# Side chains at the interface of a DUF427 minibinder

The target was a DUF427 domain-containing protein from Alphaproteobacteria.

Target sequence: MSSHITITPIEGPVSIAAGKISLGESRNALEMREGGYPPVVYVPRGDIAMGKLKRTTRATTCPWKGQASYYSITTPDGVLDNAVWSYEEPKADVAQIAGHLAFYTDRVTVTRG

Starting minibinder sequence: GPMTNLDILKADGFESIGGDANFLQRVVEIKDKDGDVKYEVFFKVLLDKDGKPAVIEIFIVDEDDDITMYTLEPTQDSLNFVLYLVRLQ

The two are predicted to dock like this:
Amino acid sequence: MSSHITITPIEGPVSIAAGKISLGESRNALEMREGGYPPVVYVPRGDIAMGKLKRTTRATTCPWKGQASYYSITTPDGVLDNAVWSYEEPKADVAQIAGHLAFYTDRVTVTRG
Amino acid sequence: GPMTNLDILKADGFESIGGDANFLQRVVEIKDKDGDVKYEVFFKVLLDKDGKPAVIEIFIVDEDDDITMYTLEPTQDSLNFVLYLVRLQ
């Protein structure tokens, strides 16, 4: 594992919402800490309403984690473009986040507890 | 009005990553004379809510996928140096 990246389970429930639209709830979410950056919540895709998400063509690369794919969220008020990302085939040191989604918190509410 | 650090970074090809509009990355390929990629350079910047640098990192990935990491003091001078390097492309 990269010395600057740690992944720990989040105790208790995590809820994901886009405005008034619930995207899901999980008791199996993970927290990633990377360097001096704010922590990021990763939620198993099985706990997310994937039917409200649409994969896009956007991709970015992290040399430590691999390639991130992106999803948009469909809401009654419109589409939240590329508001979700996932490392579909993460590198070995962060293999724990495979099958998990993370969210842009300026548009998606991630609530613990 | 005046350009913010966020506006300047976006104008220089940085894109938001990591779920935060203030967390930005620019990737640059350094090629040899034959056009083969010799290095990939990842410039990562986090701005605080006042638009000031909070984290500045540079990752250099060579042909063997070995990574060299530099963490700069998160100052405007360091950010300006990063922008200078990006513009030398």

Each effect described here rests on a model's assessment of the interface, so structures and outcomes alike were computed, not measured.

## The binder's loop and strands facing target T60, Y37 and P63

The swap I17V, in a binder loop, was predicted to boost binding. Isoleucine had rested against target T60, and valine kept that contact with one carbon fewer. Both are hydrophobic and branched near the backbone, so the smaller one may simply have fitted better. This variant became the current lead.

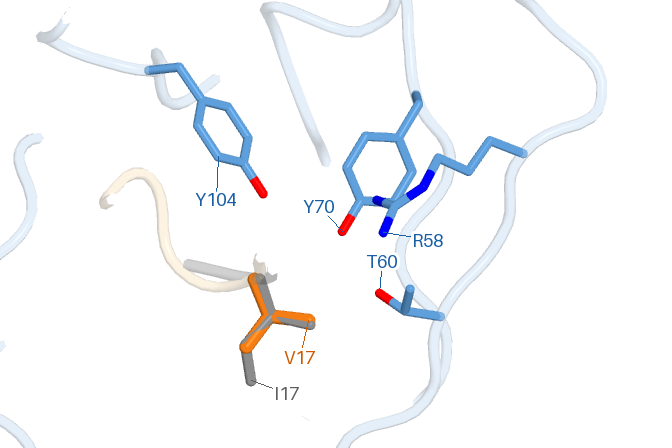
I17V near target R58, T60, Y70 and Y104, with the old side chain in gray, the new one in orange and target residues in blue. Each close-up shows one of several predicted models, with close polar atoms joined by dashes; the discussion ignores those that don't recur across predictions.

On the binder's third strand, E57D brought a large predicted gain. Like glutamate, aspartate both lay against target Y37 and hydrogen-bonded to it. Elsewhere, binder S16 gained a hydrogen bond to target Y104, and binder M69 settled against target W64. A shorter link to Y37 may have let the surfaces sit closer together. The swap was carried forward.

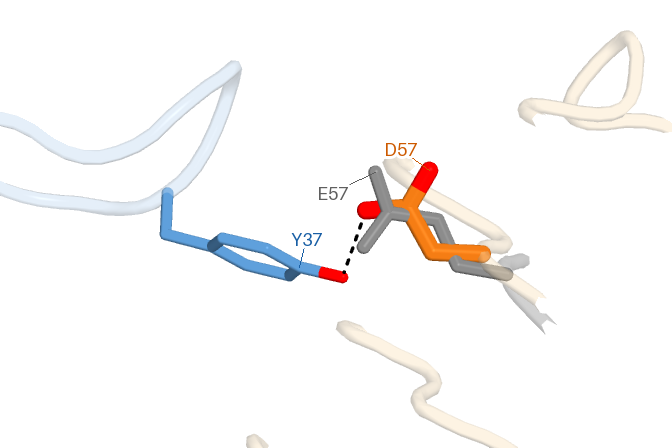
E57D beside target Y37.

Back in the loop, V17Y was expected to reduce affinity sharply. Valine had touched target T60, but the model could not place the tyrosine variant reliably, so its contacts could not be read. The ring may have been too bulky for the site. The current lead kept valine.

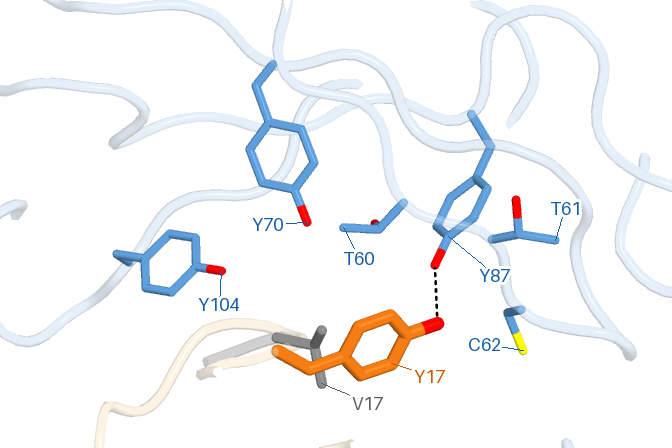
V17Y with target T60, T61, C62, Y70, Y87 and Y104.

V55A, on the third strand, made the design far less likely to bind, by the model. Valine had covered target G36 and Y37, whereas alanine reached only Y37. Binder S16 also lost its hydrogen bond to target Y104, and binder M69 parted from target W64. Valine's two methyl groups apparently helped to seat the wider interface, and it was retained.

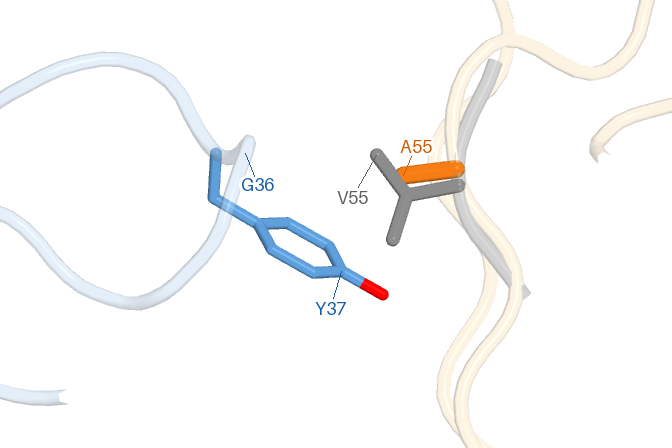
V55A next to target G36 and Y37.

A large predicted loss followed F42H on the second strand. Phenylalanine had spanned target T61 and P63; histidine met only P63, and the hydrogen bond from binder S16 to target Y104 disappeared. A smaller, more polar ring was probably a poor cover for this patch, so phenylalanine stayed.

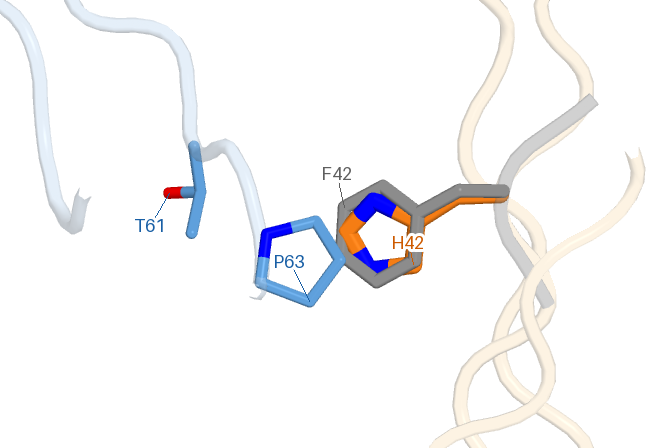
F42H alongside target T61 and P63.

F59Y, on the third strand, was predicted to be helpful and joined the current lead. Both rings lay against target P63 and W64, a proline and a tryptophan whose own rings make good partners for aromatic side chains. The added hydroxyl formed no new contact in this variant, which left the gain unexplained.

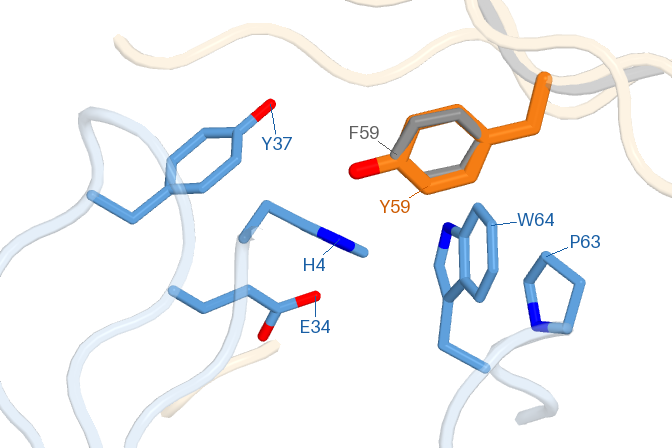
F59Y among target H4, E34, Y37, P63 and W64.

## The binder's first helix and the loop beside target Y104

The loop swap G18Q was predicted to be harmless but brought no gain. Glycine had only grazed target V40, W85 and Y104, while glutamine hydrogen-bonded to target K65. At target Y37, binder Y59 gained a hydrogen bond and binder L46 lost its contact. These changes may have offset one another, and the current lead kept glycine.

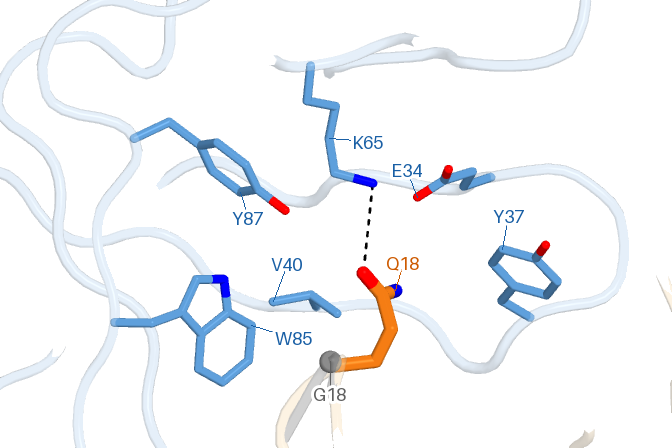
G18Q with target E34, Y37, V40, K65, W85 and Y87.

In the binder's first helix, L6K was predicted to diminish binding and was set aside. Neither residue made a lasting contact with the target. Binder G19 gained a backbone hydrogen bond with target T105, while binder S16 lost its hydrogen bond to target Y104. The effect was presumably indirect, perhaps because a charge in place of leucine disturbed the binder's own packing.

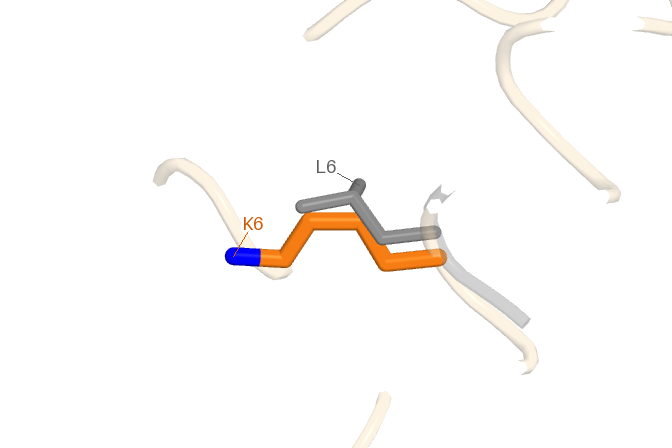
L6K, with no target residue close enough to be drawn.

G18W was predicted to be very harmful. Where glycine had hardly met the target, tryptophan pressed against target E34, C62, K65 and W85 and hydrogen-bonded to target Y87. Binder G19 gained the backbone bond to target T105, and binder K44 was no longer near the like charge of target K65, but binder S16 lost its bond to target Y104. Since glutamine had been tolerated, the large, rigid ring may have pushed the loop out of place despite its added contacts. Glycine remained.

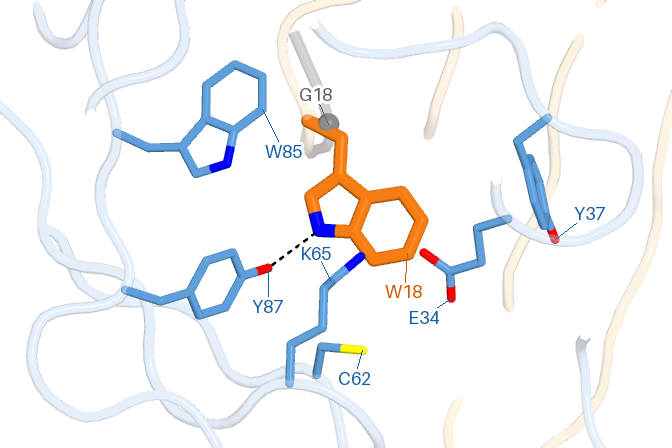
G18W amid target E34, Y37, C62, K65, W85 and Y87.

Further along the loop, D20T was expected to enhance affinity. Aspartate had brushed target Y104, and threonine touched target Y104 and T105 just as lightly. The clearer changes lay elsewhere: binder G19 gained the backbone bond to T105, and target Y37 acquired packing from binder K44 and a hydrogen bond from binder Y59 while losing binder L46. K44 also ceased to sit near target K65. The swap may have worked through the loop's shape or the removal of a charge, and it was kept.

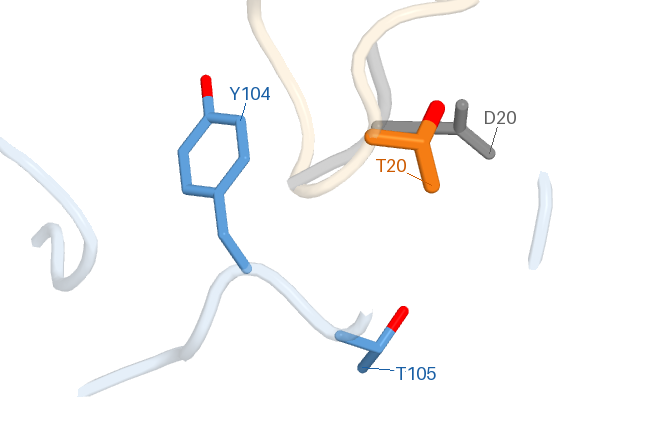
D20T near target Y104 and T105.

## The binder's sheet over target Y37 and W64

With Y59P, the design was much less likely to bind, by the model. Tyrosine had hydrogen-bonded to target Y37 and lain against target P63 and W64. Proline held no consistent contact, and the binder sat differently on the target. Besides removing the aromatic ring, the swap probably distorted the third strand, since proline lacks the backbone NH used in sheet hydrogen bonds. The current lead kept tyrosine.

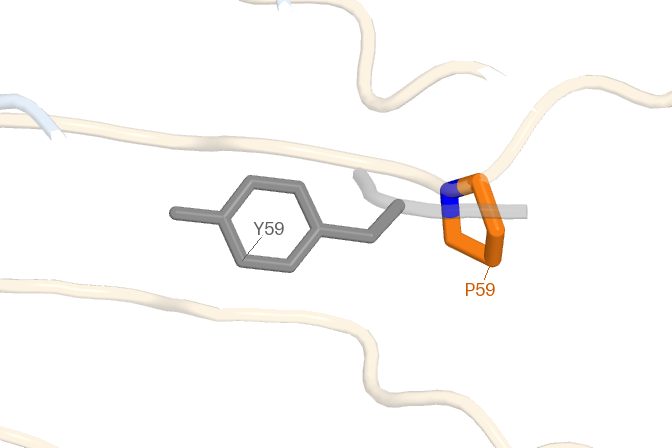
Y59P, with the old binder laid onto the new pose and no target residue close enough to be drawn.

F23I, on the first strand, gave a predicted gain and was adopted. Isoleucine leaned on target Y37 as phenylalanine had. Binder K44 gained a salt bridge with target E34 and a backbone hydrogen bond with Y37, although it again approached target K65, and binder Y59 lost its bond to Y37. The smaller side chain, a type that favors strands, may have given Y37 room to settle.

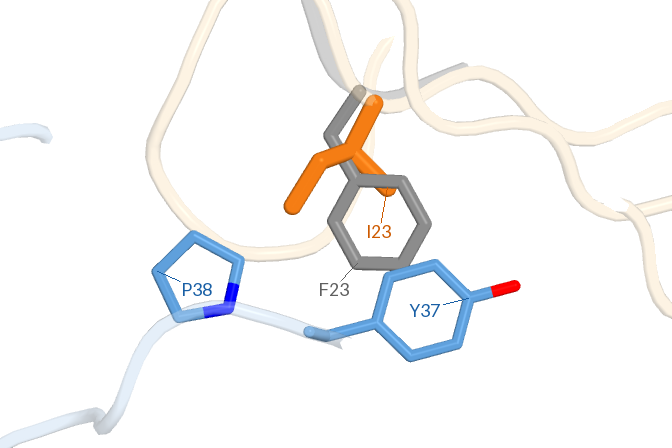
F23I beside target Y37 and P38.

## Along target R58, T60, T61 and Y104

The loop swap E15L left predicted binding about the same. Glutamate had formed a salt bridge with target R58, which leucine merely skimmed, and binder K44 lost its backbone hydrogen bond with target Y37. The salt bridge therefore seemed to contribute little, as is common when water competes for the charges. The swap was not carried forward.

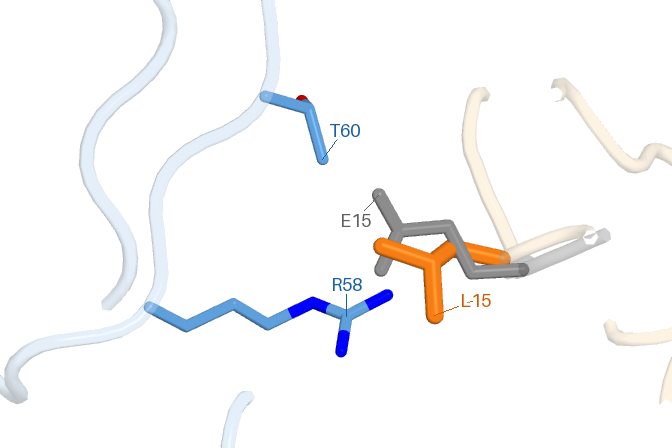
E15L near target R58 and T60.

V17Y, now made on the updated current lead, was predicted to diminish binding. Tyrosine kept valine's contact with target T60 and added a hydrogen bond to target Y87 and a backbone one to target Y104. Binder G18 also gained a backbone bond to Y104, while binder S16 lost its own. The loop seemed to rearrange around the ring at a cost the new bonds did not repay, so valine stayed.

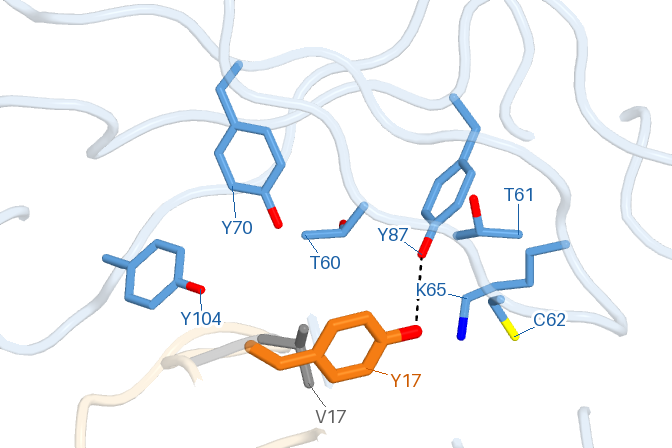
V17Y among target T60, T61, C62, K65, Y70, Y87 and Y104.

On the second strand, F42L was expected to reduce affinity and was dropped. Leucine, like histidine before it, held target P63 but lost phenylalanine's contact with target T61. Because leucine is nonpolar, this suggested that hydrophobicity alone was insufficient and that the reach of the phenyl ring mattered too.

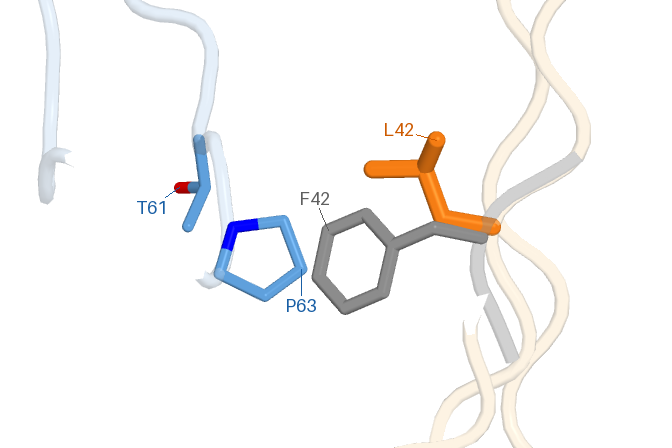
F42L next to target T61 and P63.

E15P produced a predicted loss. The salt bridge to target R58 gave way to a glancing contact, but leucine had given up the same bridge without penalty. The likelier cause was the constraint that proline placed on the loop's backbone. Glutamate was retained.

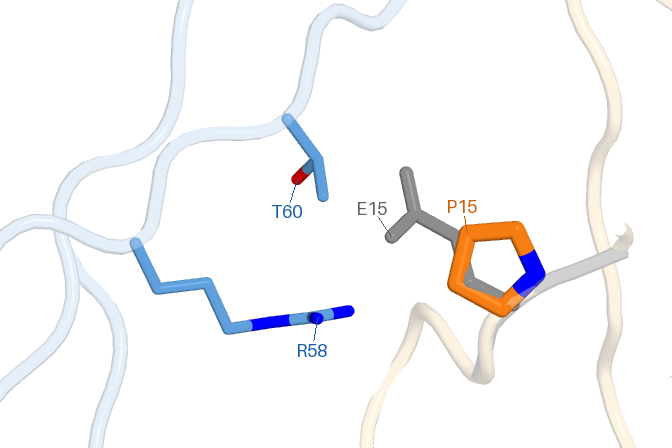
E15P with target R58 and T60.

Expected affinity hardly moved with T20G. Both residues made only faint contact with target Y104. Binder G19 lost its backbone bond with target T105, while binder I23 gained contact with target P38. Glycine's adequacy suggested that the benefit of D20T had come more from removing aspartate than from adding threonine. The current lead kept threonine.

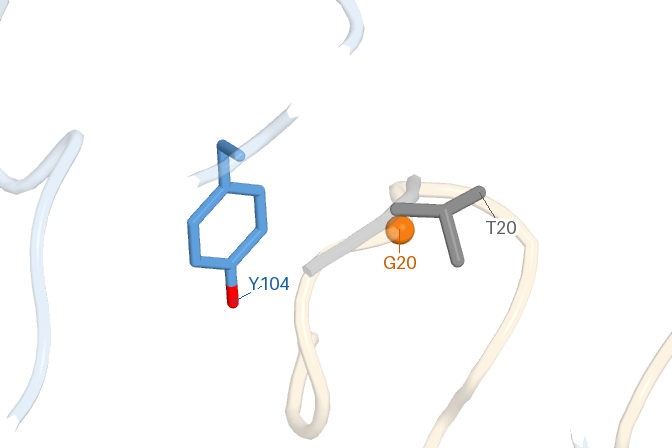
T20G beside target Y104.

## The binder's third and fourth strands

I67K, on the fourth strand, was predicted to be harmless, without being an improvement. Lysine preserved isoleucine's contacts with target P63 and W64, presumably through its hydrocarbon stem. Its charge came near target K91, while binder D65 gained a salt bridge with that same residue, so repulsion and attraction may have balanced. Isoleucine remained.

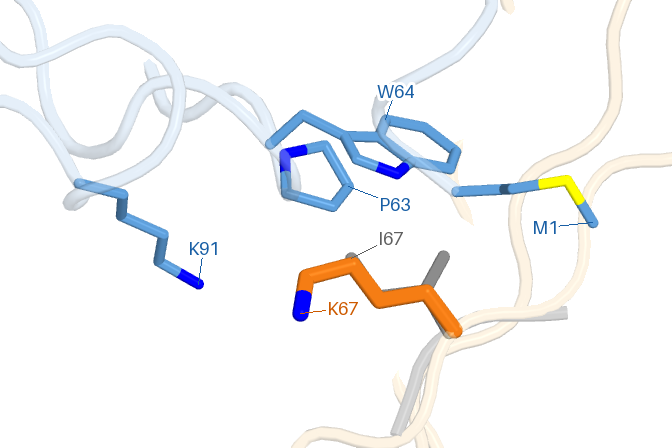
I67K near target M1, P63, W64 and K91.

D57S left the design about as likely to bind, by the model. Serine reproduced aspartate's packing and hydrogen bond with target Y37, and binder I23 picked up target P38. Taken with E57D, this pointed to a preference for a short hydrogen-bonding side chain, with the negative charge dispensable. The current lead was unchanged.

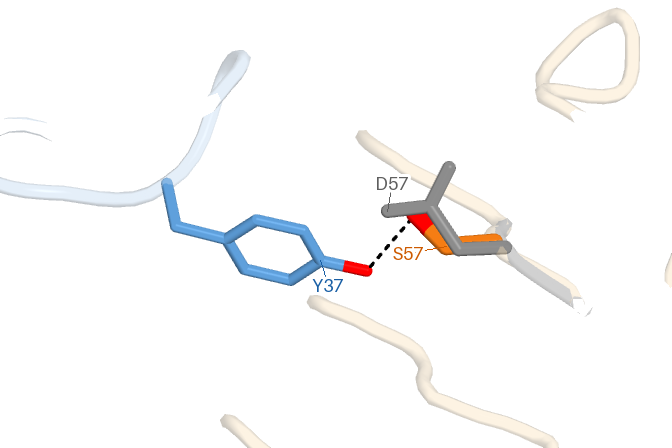
D57S alongside target Y37.

## What the predictions favored at this target

The best design overall carried I17V/D20T/F23I/E57D/F59Y. It had a confidently predicted interface and was far more likely to bind than the starting design, by the model.

Its sequence: GPMTNLDILKADGFESVGGTANILQRVVEIKDKDGDVKYEVFFKVLLDKDGKPAVIDIYIVDEDDDITMYTLEPTQDSLNFVLYLVRLQ

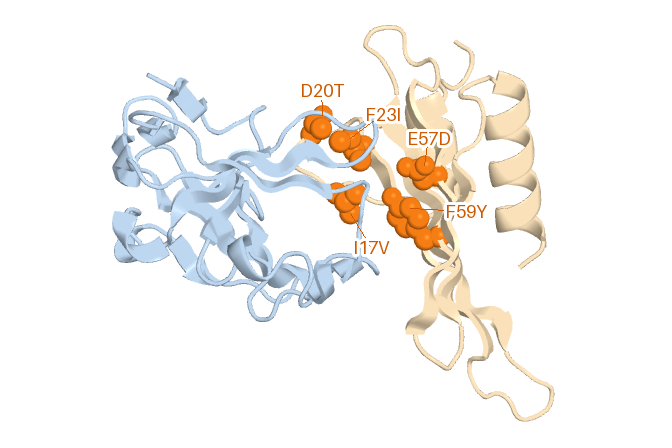
The whole final complex, with the target in pale blue, the binder in pale orange and side chains that differ from the start as orange spheres.

The predictions favored a closely fitted surround for target Y37. That meant a short hydrogen-bonding residue at binder position 57, where aspartate or serine served, isoleucine over phenylalanine at 23, and valine over alanine at 55 to cover target G36 as well. Binder K44 and L46 completed this patch but were not varied.

Across target T61, P63 and W64, the model preferred aromatic rings: phenylalanine at binder position 42 and tyrosine at 59. Binder position 67 accepted either isoleucine or lysine, both of which offered a hydrocarbon surface.

In the binder's loop, the predictions favored a compact valine at 17 against target T60, glycine or glutamine at 18, and threonine or glycine in place of aspartate at 20. The salt bridge from binder position 15 to target R58 appeared optional.

The changes to avoid, by these predictions, were bulky aromatics at binder positions 17 and 18, proline at 15 or 59, smaller side chains at 42 and 55, and lysine in place of the helix's L6. A good fit appeared to matter more to predicted binding than additional contacts did.